# Fitting a minibinder to ribosomal protein bL12

How does a small helical protein cover greasy side chains while accommodating the charged groups around them? That is the problem posed by this site on the large ribosomal subunit protein bL12 from Ureaplasma parvum serovar 3.

Target sequence: MSKLTIEQFIAAIKEMSMLELNDLVKAIETEFGVSAAAPVAAAAAPVAAEAPTEVTIKLVEAGTNKVGVIKLIREITGLGLMEAKTAAETAGSVIKEDVKTEEANEIKKKFDELGAKVQLV

The starting binder, 84 residues long: MKRKIRRAIRRFRAELAEILARGREAAARGDPRAAAREARREIGEASTRFVIRILIIAHEHGQGERFMRFLERFFRRNVGLHHN

The predicted pose of the binder on its target:
């Protein structure tokens, strides 16, 4: 099999069993040196009330101007064209996390101008 | 990078648990085959969002190609070629 694209990986992932998905998640944990299997007591460490001027940018819908949305996603994420296209076509994609509220509002405005729907969470 | 990946994994696992719980309830109330098909669709969508999220995180840290090579290795060794 020649080099696979992100679209081919996504197609394969959609057909995976729960056992295979669990194996994928564990392989990701190993690859990046993380462990998320155990609920750690600190996972819900009291989020400081002063916290967050930081939000997560979630693409709800790309809308009708998909070319513009793809370009914006490439600017924000550094993704290649195919990966950005896939992200734009995937409802609920988290585009960026831990974004300062001022920056997030600017990014949301850009998506809004393109006809996309974005949620700041 | 590790914190964001850990968070993404926890969210994905929670989402899968919710999908499976809804699927079990739907199967109990109606057509188990339809419930299974819907759950499979929802799992596929959640898995897509998860993989895209990891890819974006990796790209933020200059490691997008690393993740793509990891996916290629994973599918060649651990899952096989489901489409052959």
């Amino acid at each position: 099999m020649s080099k696979l694209t992100i679209e081919q990986f996504i197609a394969a992932i959609k057909e995976m069993s729960m056992l295979e998905l669990n194996d994928l998640v564990k392989a990701i944990e190993t690859e990046f040196g993380v462990s998320a299997a155990a609920p750690v007591a600190a996972a819900a460490a009291p989020v400081a009330a002063e916290a967050p001027t930081e939000v997560t940018i979630k693409l709800v819908e790309a809308g009708t101007n998909k070319v513009g949305v793809i370009k914006l996603i490439r600017e924000i994420t550094g993704l290649g064209l195919m990966e950005a296209k896939t992200a734009a076509e995937t409802a609920g994609s988290v585009i960026k996390e831990d974004v300062k509220t001022e920056e997030a509002n600017e990014i949301k405005k850009k998506f809004d101008e393109l006809g996309a729907k974005v949620q700041l969470v | 990078m590790k914190r964001k990946i850990r968070r993404a994994i926890r969210r994905f696992r929670a989402e899968l648990a919710e999908i499976l719980a809804r699927g079990r309830e739907a199967a109990a109330r109606g057509d188990p085959r339809a419930a299974a098909r819907e759950a499979r669709r929802e799992i596929g969508e959640a898995s897509t969002r998860f993989v895209i999220r990891i890819l974006i995180i990796a790209h933020e840290h200059g490691q997008g190609e690393r993740f793509m090579r990891f996916l290629e290795r994973f599918f060649r060794r651990n899952v096989g070629l489901h489409h052959n």

All structures and effects on binding here are a model's predictions, presumably reasonable but not measured. Each mutant is built on the running best and compared with it. Its substitutions, always in the binder, arrive together, so neither alone can be assigned the result.

## R to Y at position 49, E to Y at position 60

Binder R49 rests against target G92, while E60 grazes target K96. Keep or toss, binding-wise?

Toss; predicted binding worsens greatly. Neither tyrosine finds a steady partner, and binder R7 and R11 lose their salt bridges to target E97. The rings may suit this polar edge poorly.

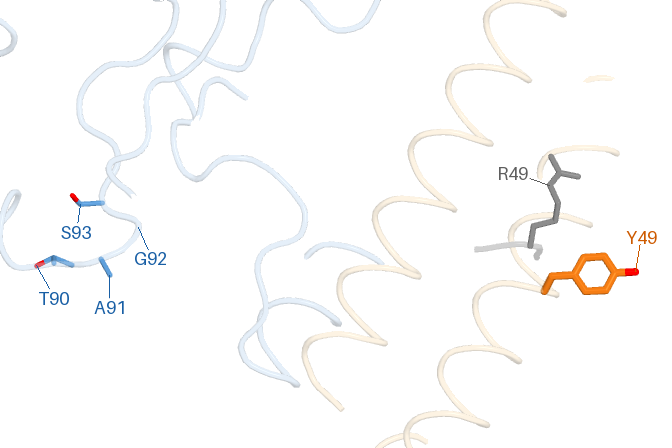
R to Y at position 49 near target G92, with the old side chain gray, the new one orange and target residues blue. Each close-up shows one of several predicted models, with close polar atoms joined by dashes; a bond that most other predictions lack is treated as absent in the text.

## K to I at position 4, T to A at position 48

Binder K4 brushes target E97 and D98, and T48 lies against target I10 and T90. Can these substitutions be regarded as beneficial for engagement?

No, they are predicted to be detrimental. Alanine keeps I10 but loses T90, and isoleucine still skims the acids. Losing a hydroxyl or a nearby positive charge could be responsible.

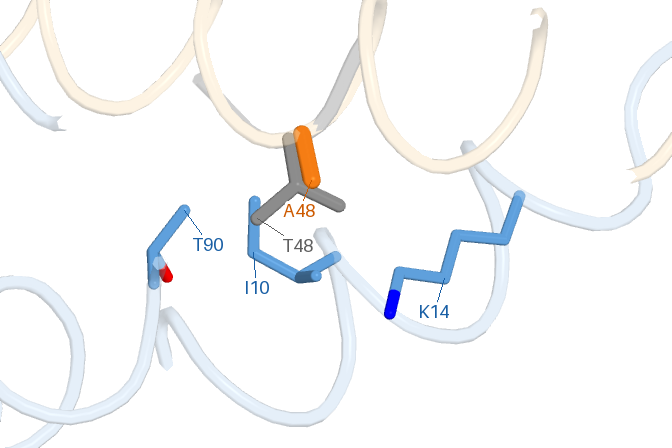
T to A at position 48, with target I10, K14 and T90.

## H to T at position 59, E to Q at position 72

Binder H59 touches target L79 and hydrogen-bonds to the G78 backbone; E72 grazes target K3 and F9. With only these differences, would binding remain the same?

No, it is predicted to increase, and this becomes the running best. Threonine loses the hydrogen bond but nestles against G78 and L79. Glutamine settles onto K3 and F9 and hydrogen-bonds to the target's L4 backbone, plausibly because its amide can donate a hydrogen where a carboxylate cannot.

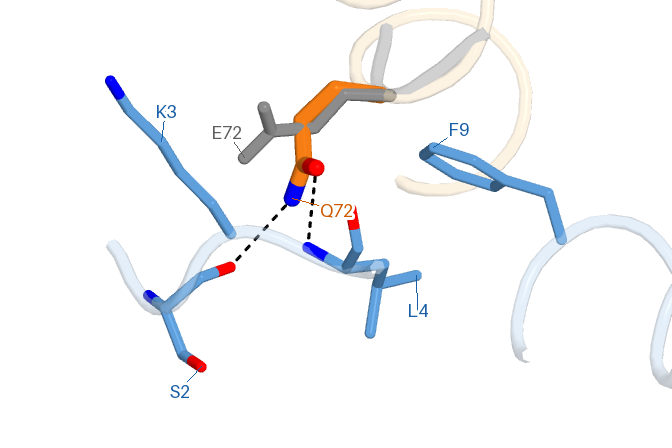
E to Q at position 72, with target K3, L4 and F9.

## I to A at position 52, F to Y at position 75

Binder I52 contacts target I10, T86, A87 and T90; F75 covers target F9, A12, I13 and M16. What happens to binding with these substitutions?

Predicted binding deteriorates sharply. Alanine makes no steady contact, and tyrosine retains only F9 and A12. Alanine is probably too short, and the added hydroxyl may fit badly among greasy neighbors.

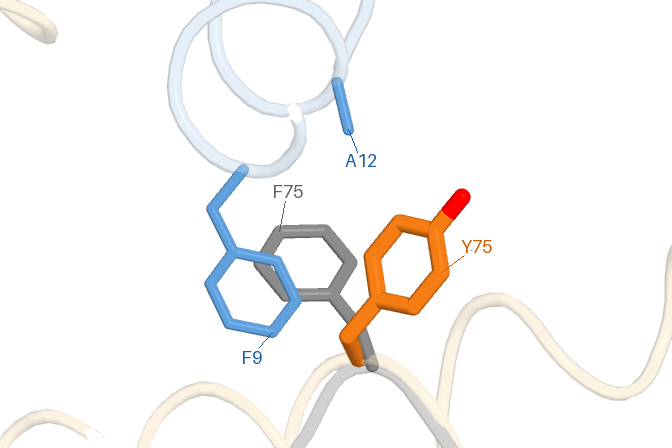
F to Y at position 75 near target F9 and A12, with the old binder laid onto the new pose.

## I to F at position 52, T to R at position 59

Binder I52 bridges target I10 and the stretch around T86, while T59 meets target G78 and L79. Keep this pair or toss it?

Toss; modelled binding is far weaker. Phenylalanine touches target I6 and I10 but leaves T86, A87 and T90, and arginine has no stable partner. Both may be the wrong shape for their niches.

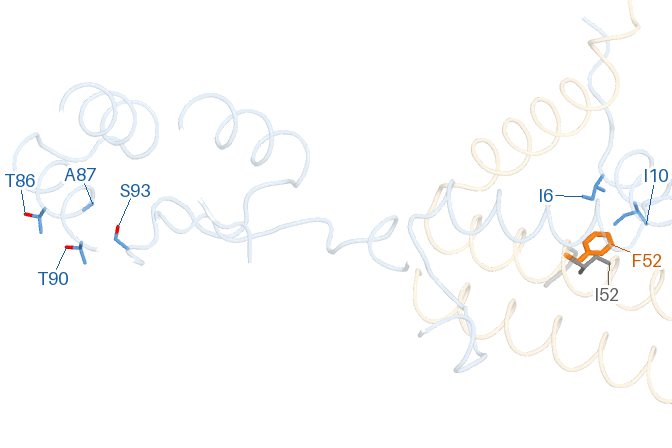
I to F at position 52, with target I6, I10, T86 and A87.

## K to H at position 4, T to I at position 59

Binder K4 lies just within reach of target E97 and D98, and T59 sits on the target's G78 and L79. Does this mutant benefit engagement?

No, it is predicted to be highly detrimental. Neither new residue holds a contact. Isoleucine is branched like threonine, so the loop may prefer something smaller or more polar.

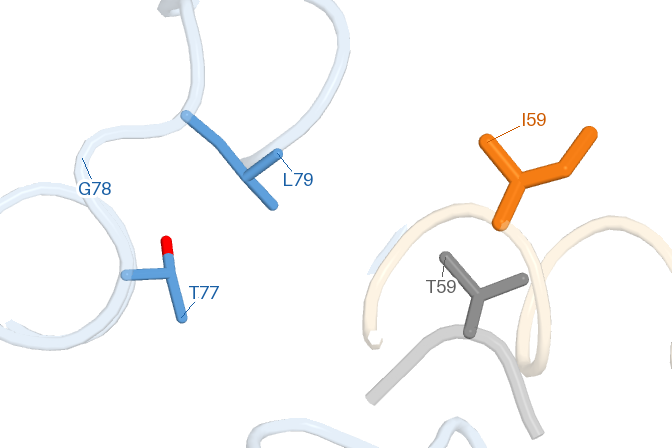
T to I at position 59, with target T77, G78 and L79.

## R to H at position 40, T to S at position 48

Binder R40 grazes target K14 and E15; T48 contacts target I10 and T90. Would binding stay the same after these substitutions alone?

No, computed binding increases, giving a new running best. Histidine brushes target K14 and M16, and serine keeps only I10. The contacts do not explain the gain, though less positive charge beside K14 might help. Serine also retains the hydroxyl that alanine lacks.

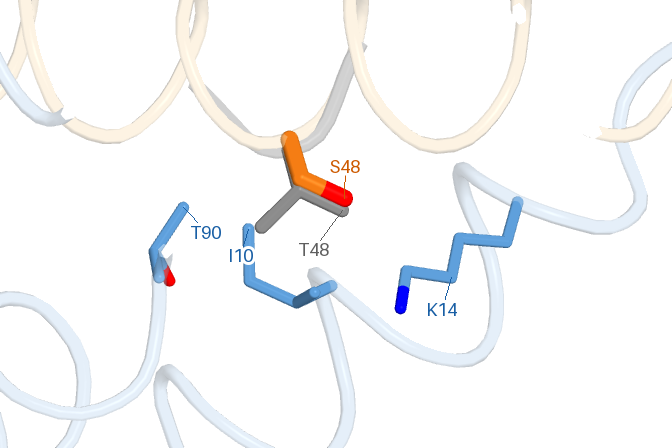
T to S at position 48, with target I10, K14 and T90.

## E to Q at position 45, F to P at position 70

Binder E45 forms a salt bridge with target K14, and F70 spans target L24, A27, I28 and E31. What becomes of binding?

It is expected to deteriorate severely. Glutamine loses the bridge, and proline loses L24. Proline may also distort the third helix, where binder F67, M68 and Q72 all give up contacts.

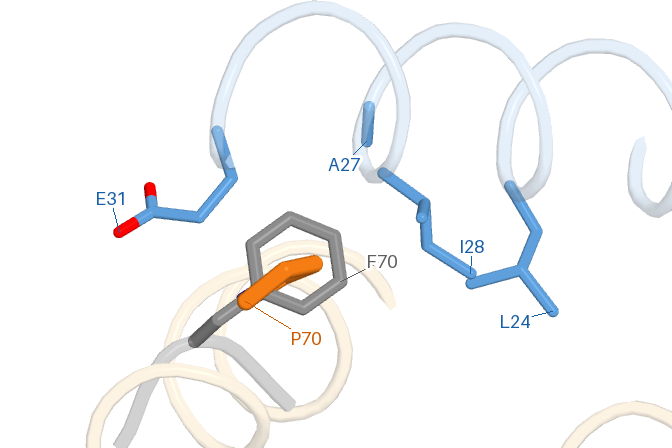
F to P at position 70, with target L24, A27, I28 and E31.

## R to Y at position 53, F to T at position 70

Binder R53 lies on target V94 and pairs with E97's charge; F70 covers the target helix from L24 to E31. For binding, is this one to keep or toss?

Toss; predicted binding worsens. Tyrosine preserves the packing but replaces the salt bridge with a hydrogen bond. Threonine reaches only E31, probably leaving hydrophobic surface uncovered.

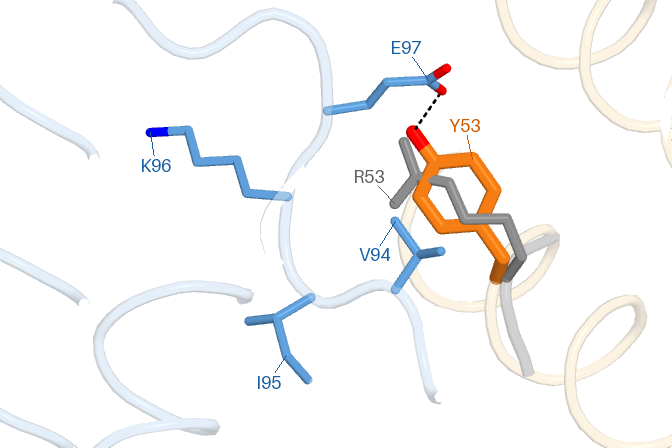
R to Y at position 53, with target V94 and E97.

## R to M at position 53, F to H at position 70

Again the starting contacts are binder R53 with target V94 and E97, and F70 with target L24, A27, I28 and E31. Are these substitutions beneficial?

No, the prediction is strongly detrimental. Methionine keeps only V94. Histidine touches A27 and E31 and hydrogen-bonds to the A27 backbone, but abandons L24 and I28. A polar ring seems a poor replacement for hydrophobic cover.

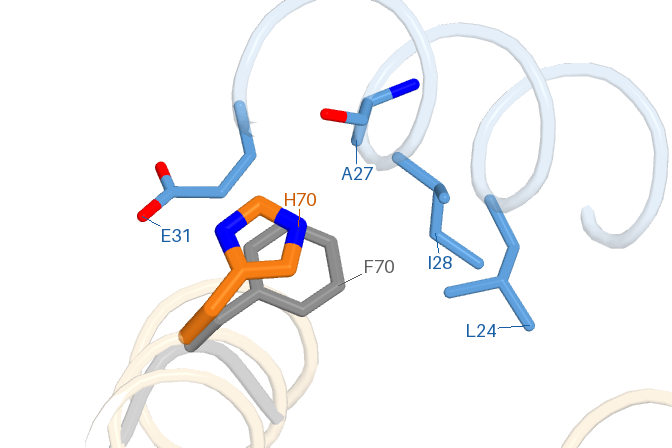
F to H at position 70, with target L24, A27, I28 and E31.

## E to R at position 45, A to R at position 58

Binder E45 pairs with target K14, while A58 scarcely reaches target F32. If nothing else differed, would binding remain the same?

Yes, about the same in the model, so the running best stands. The K14 bridge disappears, as does binder R66's bridge to target E31, while R58 leans on F32. Gains and losses may cancel.

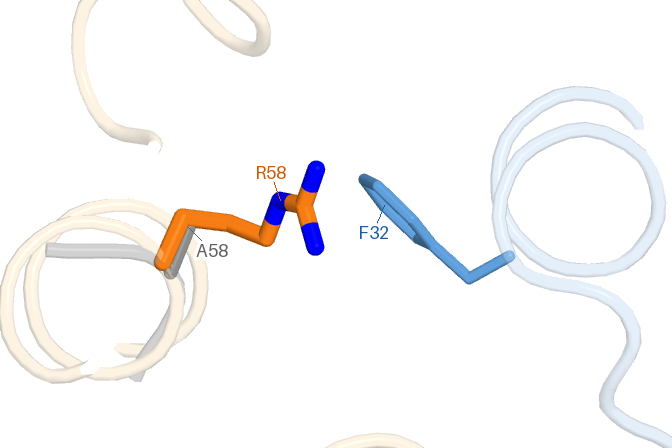
A to R at position 58, with target F32.

## L to I at position 55, F to V at position 75

Binder L55 touches target I6, L79 and E83; F75 covers target F9, A12, I13 and M16. How does binding respond?

Predicted binding deteriorates. Isoleucine keeps only I6, and valine touches just target L4 and F9. Both stay greasy, suggesting that reach and shape also matter.

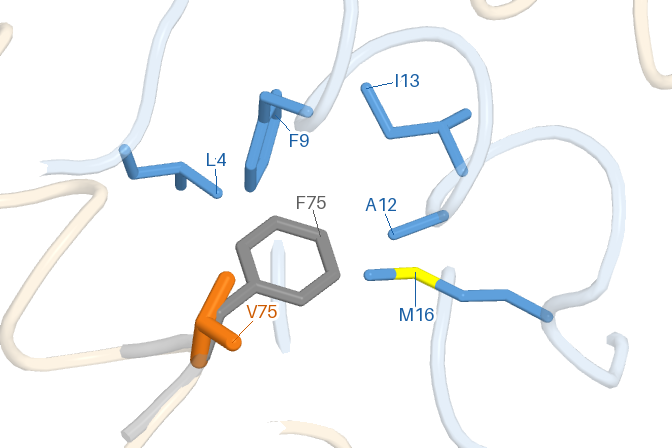
F to V at position 75, with target L4, F9, A12, I13 and M16.

## A to E at position 58, F to L at position 74

Binder A58 grazes target F32, and F74 rests on target M16, D23, L24 and A27. Keep or toss?

Toss; computed binding worsens greatly. Leucine loses M16 and D23, while glutamate presses on F32. Reduced coverage, or an acid against an aromatic ring, could be costly.

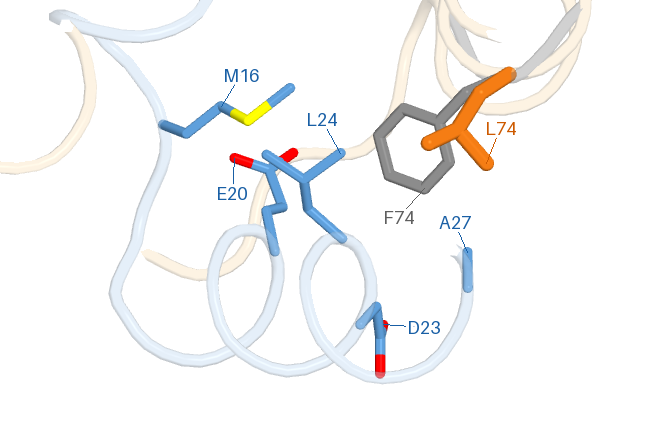
F to L at position 74, with target M16, D23, L24 and A27.

## R to D at position 11, R to E at position 77

Binder R11 forms a salt bridge with target E97; R77 has no steady partner. Can these charge reversals be considered beneficial?

Yes, they are predicted to be, and the mutant becomes the running best. Neither acid holds a target contact, though binder I5 gains target V34. The contacts hardly explain the result; easing repulsion within this arginine-rich binder is one possibility.

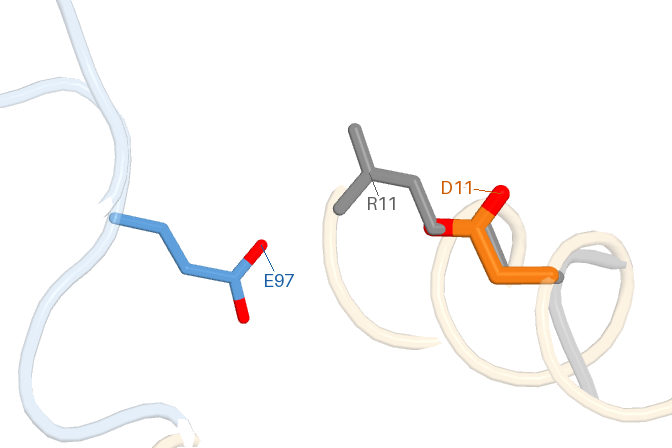
R to D at position 11, with target E97.

## R to V at position 53, F to W at position 74

Binder R53 engages target V94 and E97, and F74 meets target M16, D23, L24 and A27. Would these substitutions leave binding unchanged?

No, modelled binding decreases steeply. Tryptophan keeps the same partners, but valine loses its contacts, and binder I52 slips off target T86 and A87. Losing arginine's reach and charge is a plausible cause, though tryptophan's bulk may contribute.

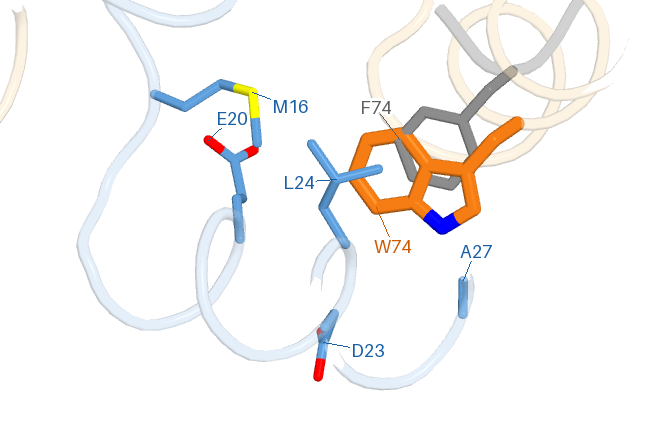
F to W at position 74, with target M16, D23, L24 and A27.

## I to N at position 52, T to K at position 59

Binder I52 now contacts target I6, I10, T86 and A87; T59 adjoins target G78 and L79. What happens to binding here?

It is predicted to deteriorate greatly. Asparagine only skims I6 and I10, and lysine makes no lasting contact. Position 52 seems to need both isoleucine's shape and its hydrophobicity.

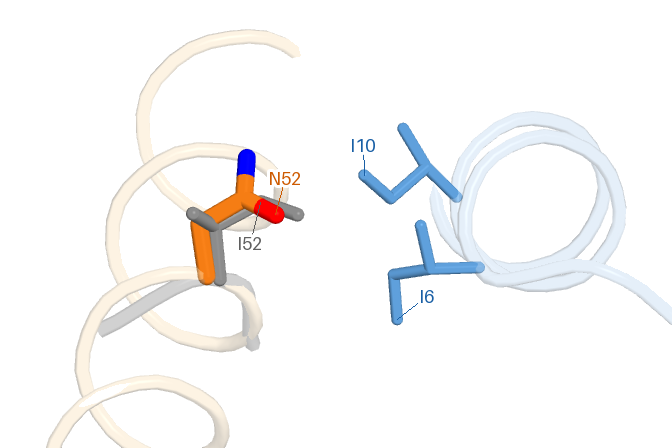
I to N at position 52 near target I6 and I10, with the old binder laid onto the new pose.

## I to V at position 5, M to N at position 68

Binder I5 touches target F32 and V34, and M68 lies on target I6 and F9. Should these be kept or tossed?

Tossed; expected binding worsens. Valine loses V34, and asparagine merely brushes F9. Shorter side chains probably leave these greasy patches less covered.

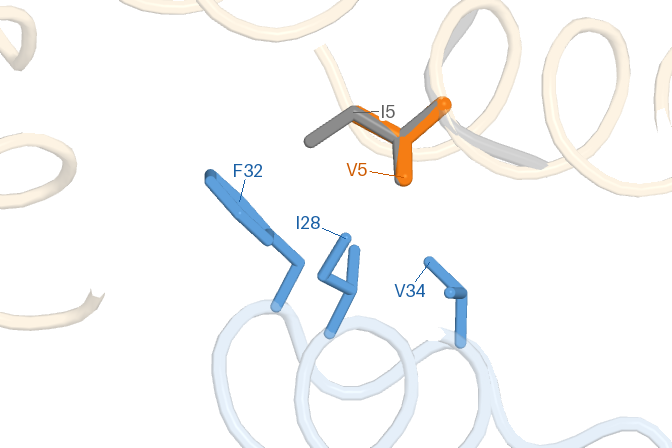
I to V at position 5, with target I28, F32 and V34.

## M to F at position 68, L to W at position 71

Binder M68 contacts target I6 and F9, and L71 also meets F9. Do larger rings benefit engagement?

No, they are predicted to be very detrimental. Phenylalanine trades I6 for target E83, and tryptophan adds target I13 and L24. However, binder F75 loses F9 and Q72 loses its hydrogen bond to target L4, suggesting crowding.

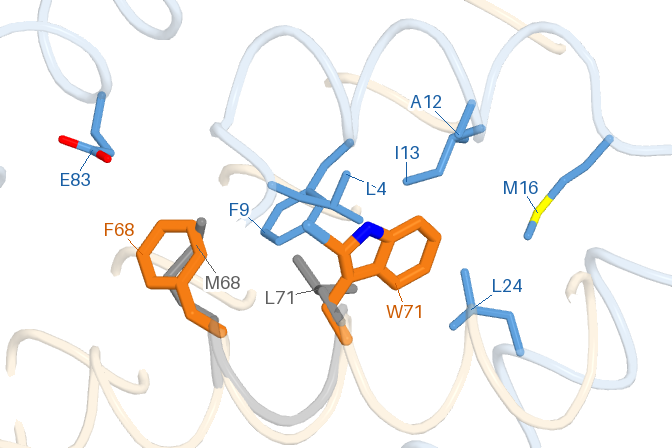
M to F at position 68 and L to W at position 71, with target F9, I13, L24 and E83.

## What this target wants

The overall best carries D11, H40, S48, T59, Q72 and E77. It is predicted to bind far better than the start, with a confidently modelled interface.

Its sequence: MKRKIRRAIRDFRAELAEILARGREAAARGDPRAAAREAHREIGEASSRFVIRILIIATEHGQGERFMRFLQRFFRENVGLHHN

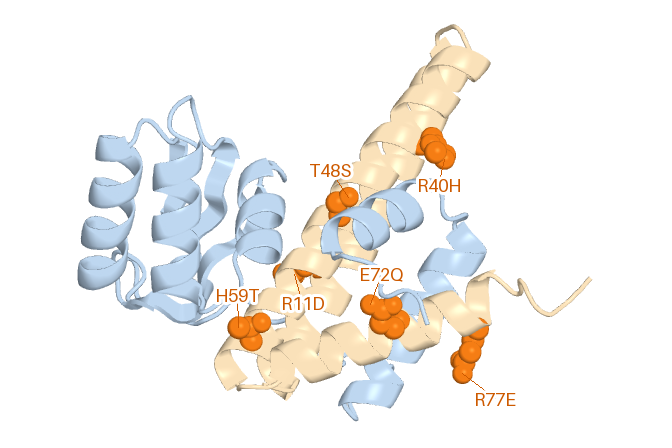
The final complex, target pale blue and binder pale orange, with side chains that differ from the start as orange spheres.

The predictions favor a closely fitted hydrophobic core: binder I52 and L55 near target I6, M68, L71 and F75 around target F9, F70 and F74 over target L24 and A27, and I5 against target F32 and V34.

At the margins, they favor arginine at binder position 53 for target E97, glutamine at 72 for the target's L4 backbone, and small hydroxyl-bearing residues at 48 and 59. Some salt bridges, including those from binder positions 11 and 45, appear dispensable.

With the caution that every substitution has a companion, the predictions argue against shrinking, enlarging or adding polarity to the core side chains, putting long basic residues at position 59, and placing proline within the third helix.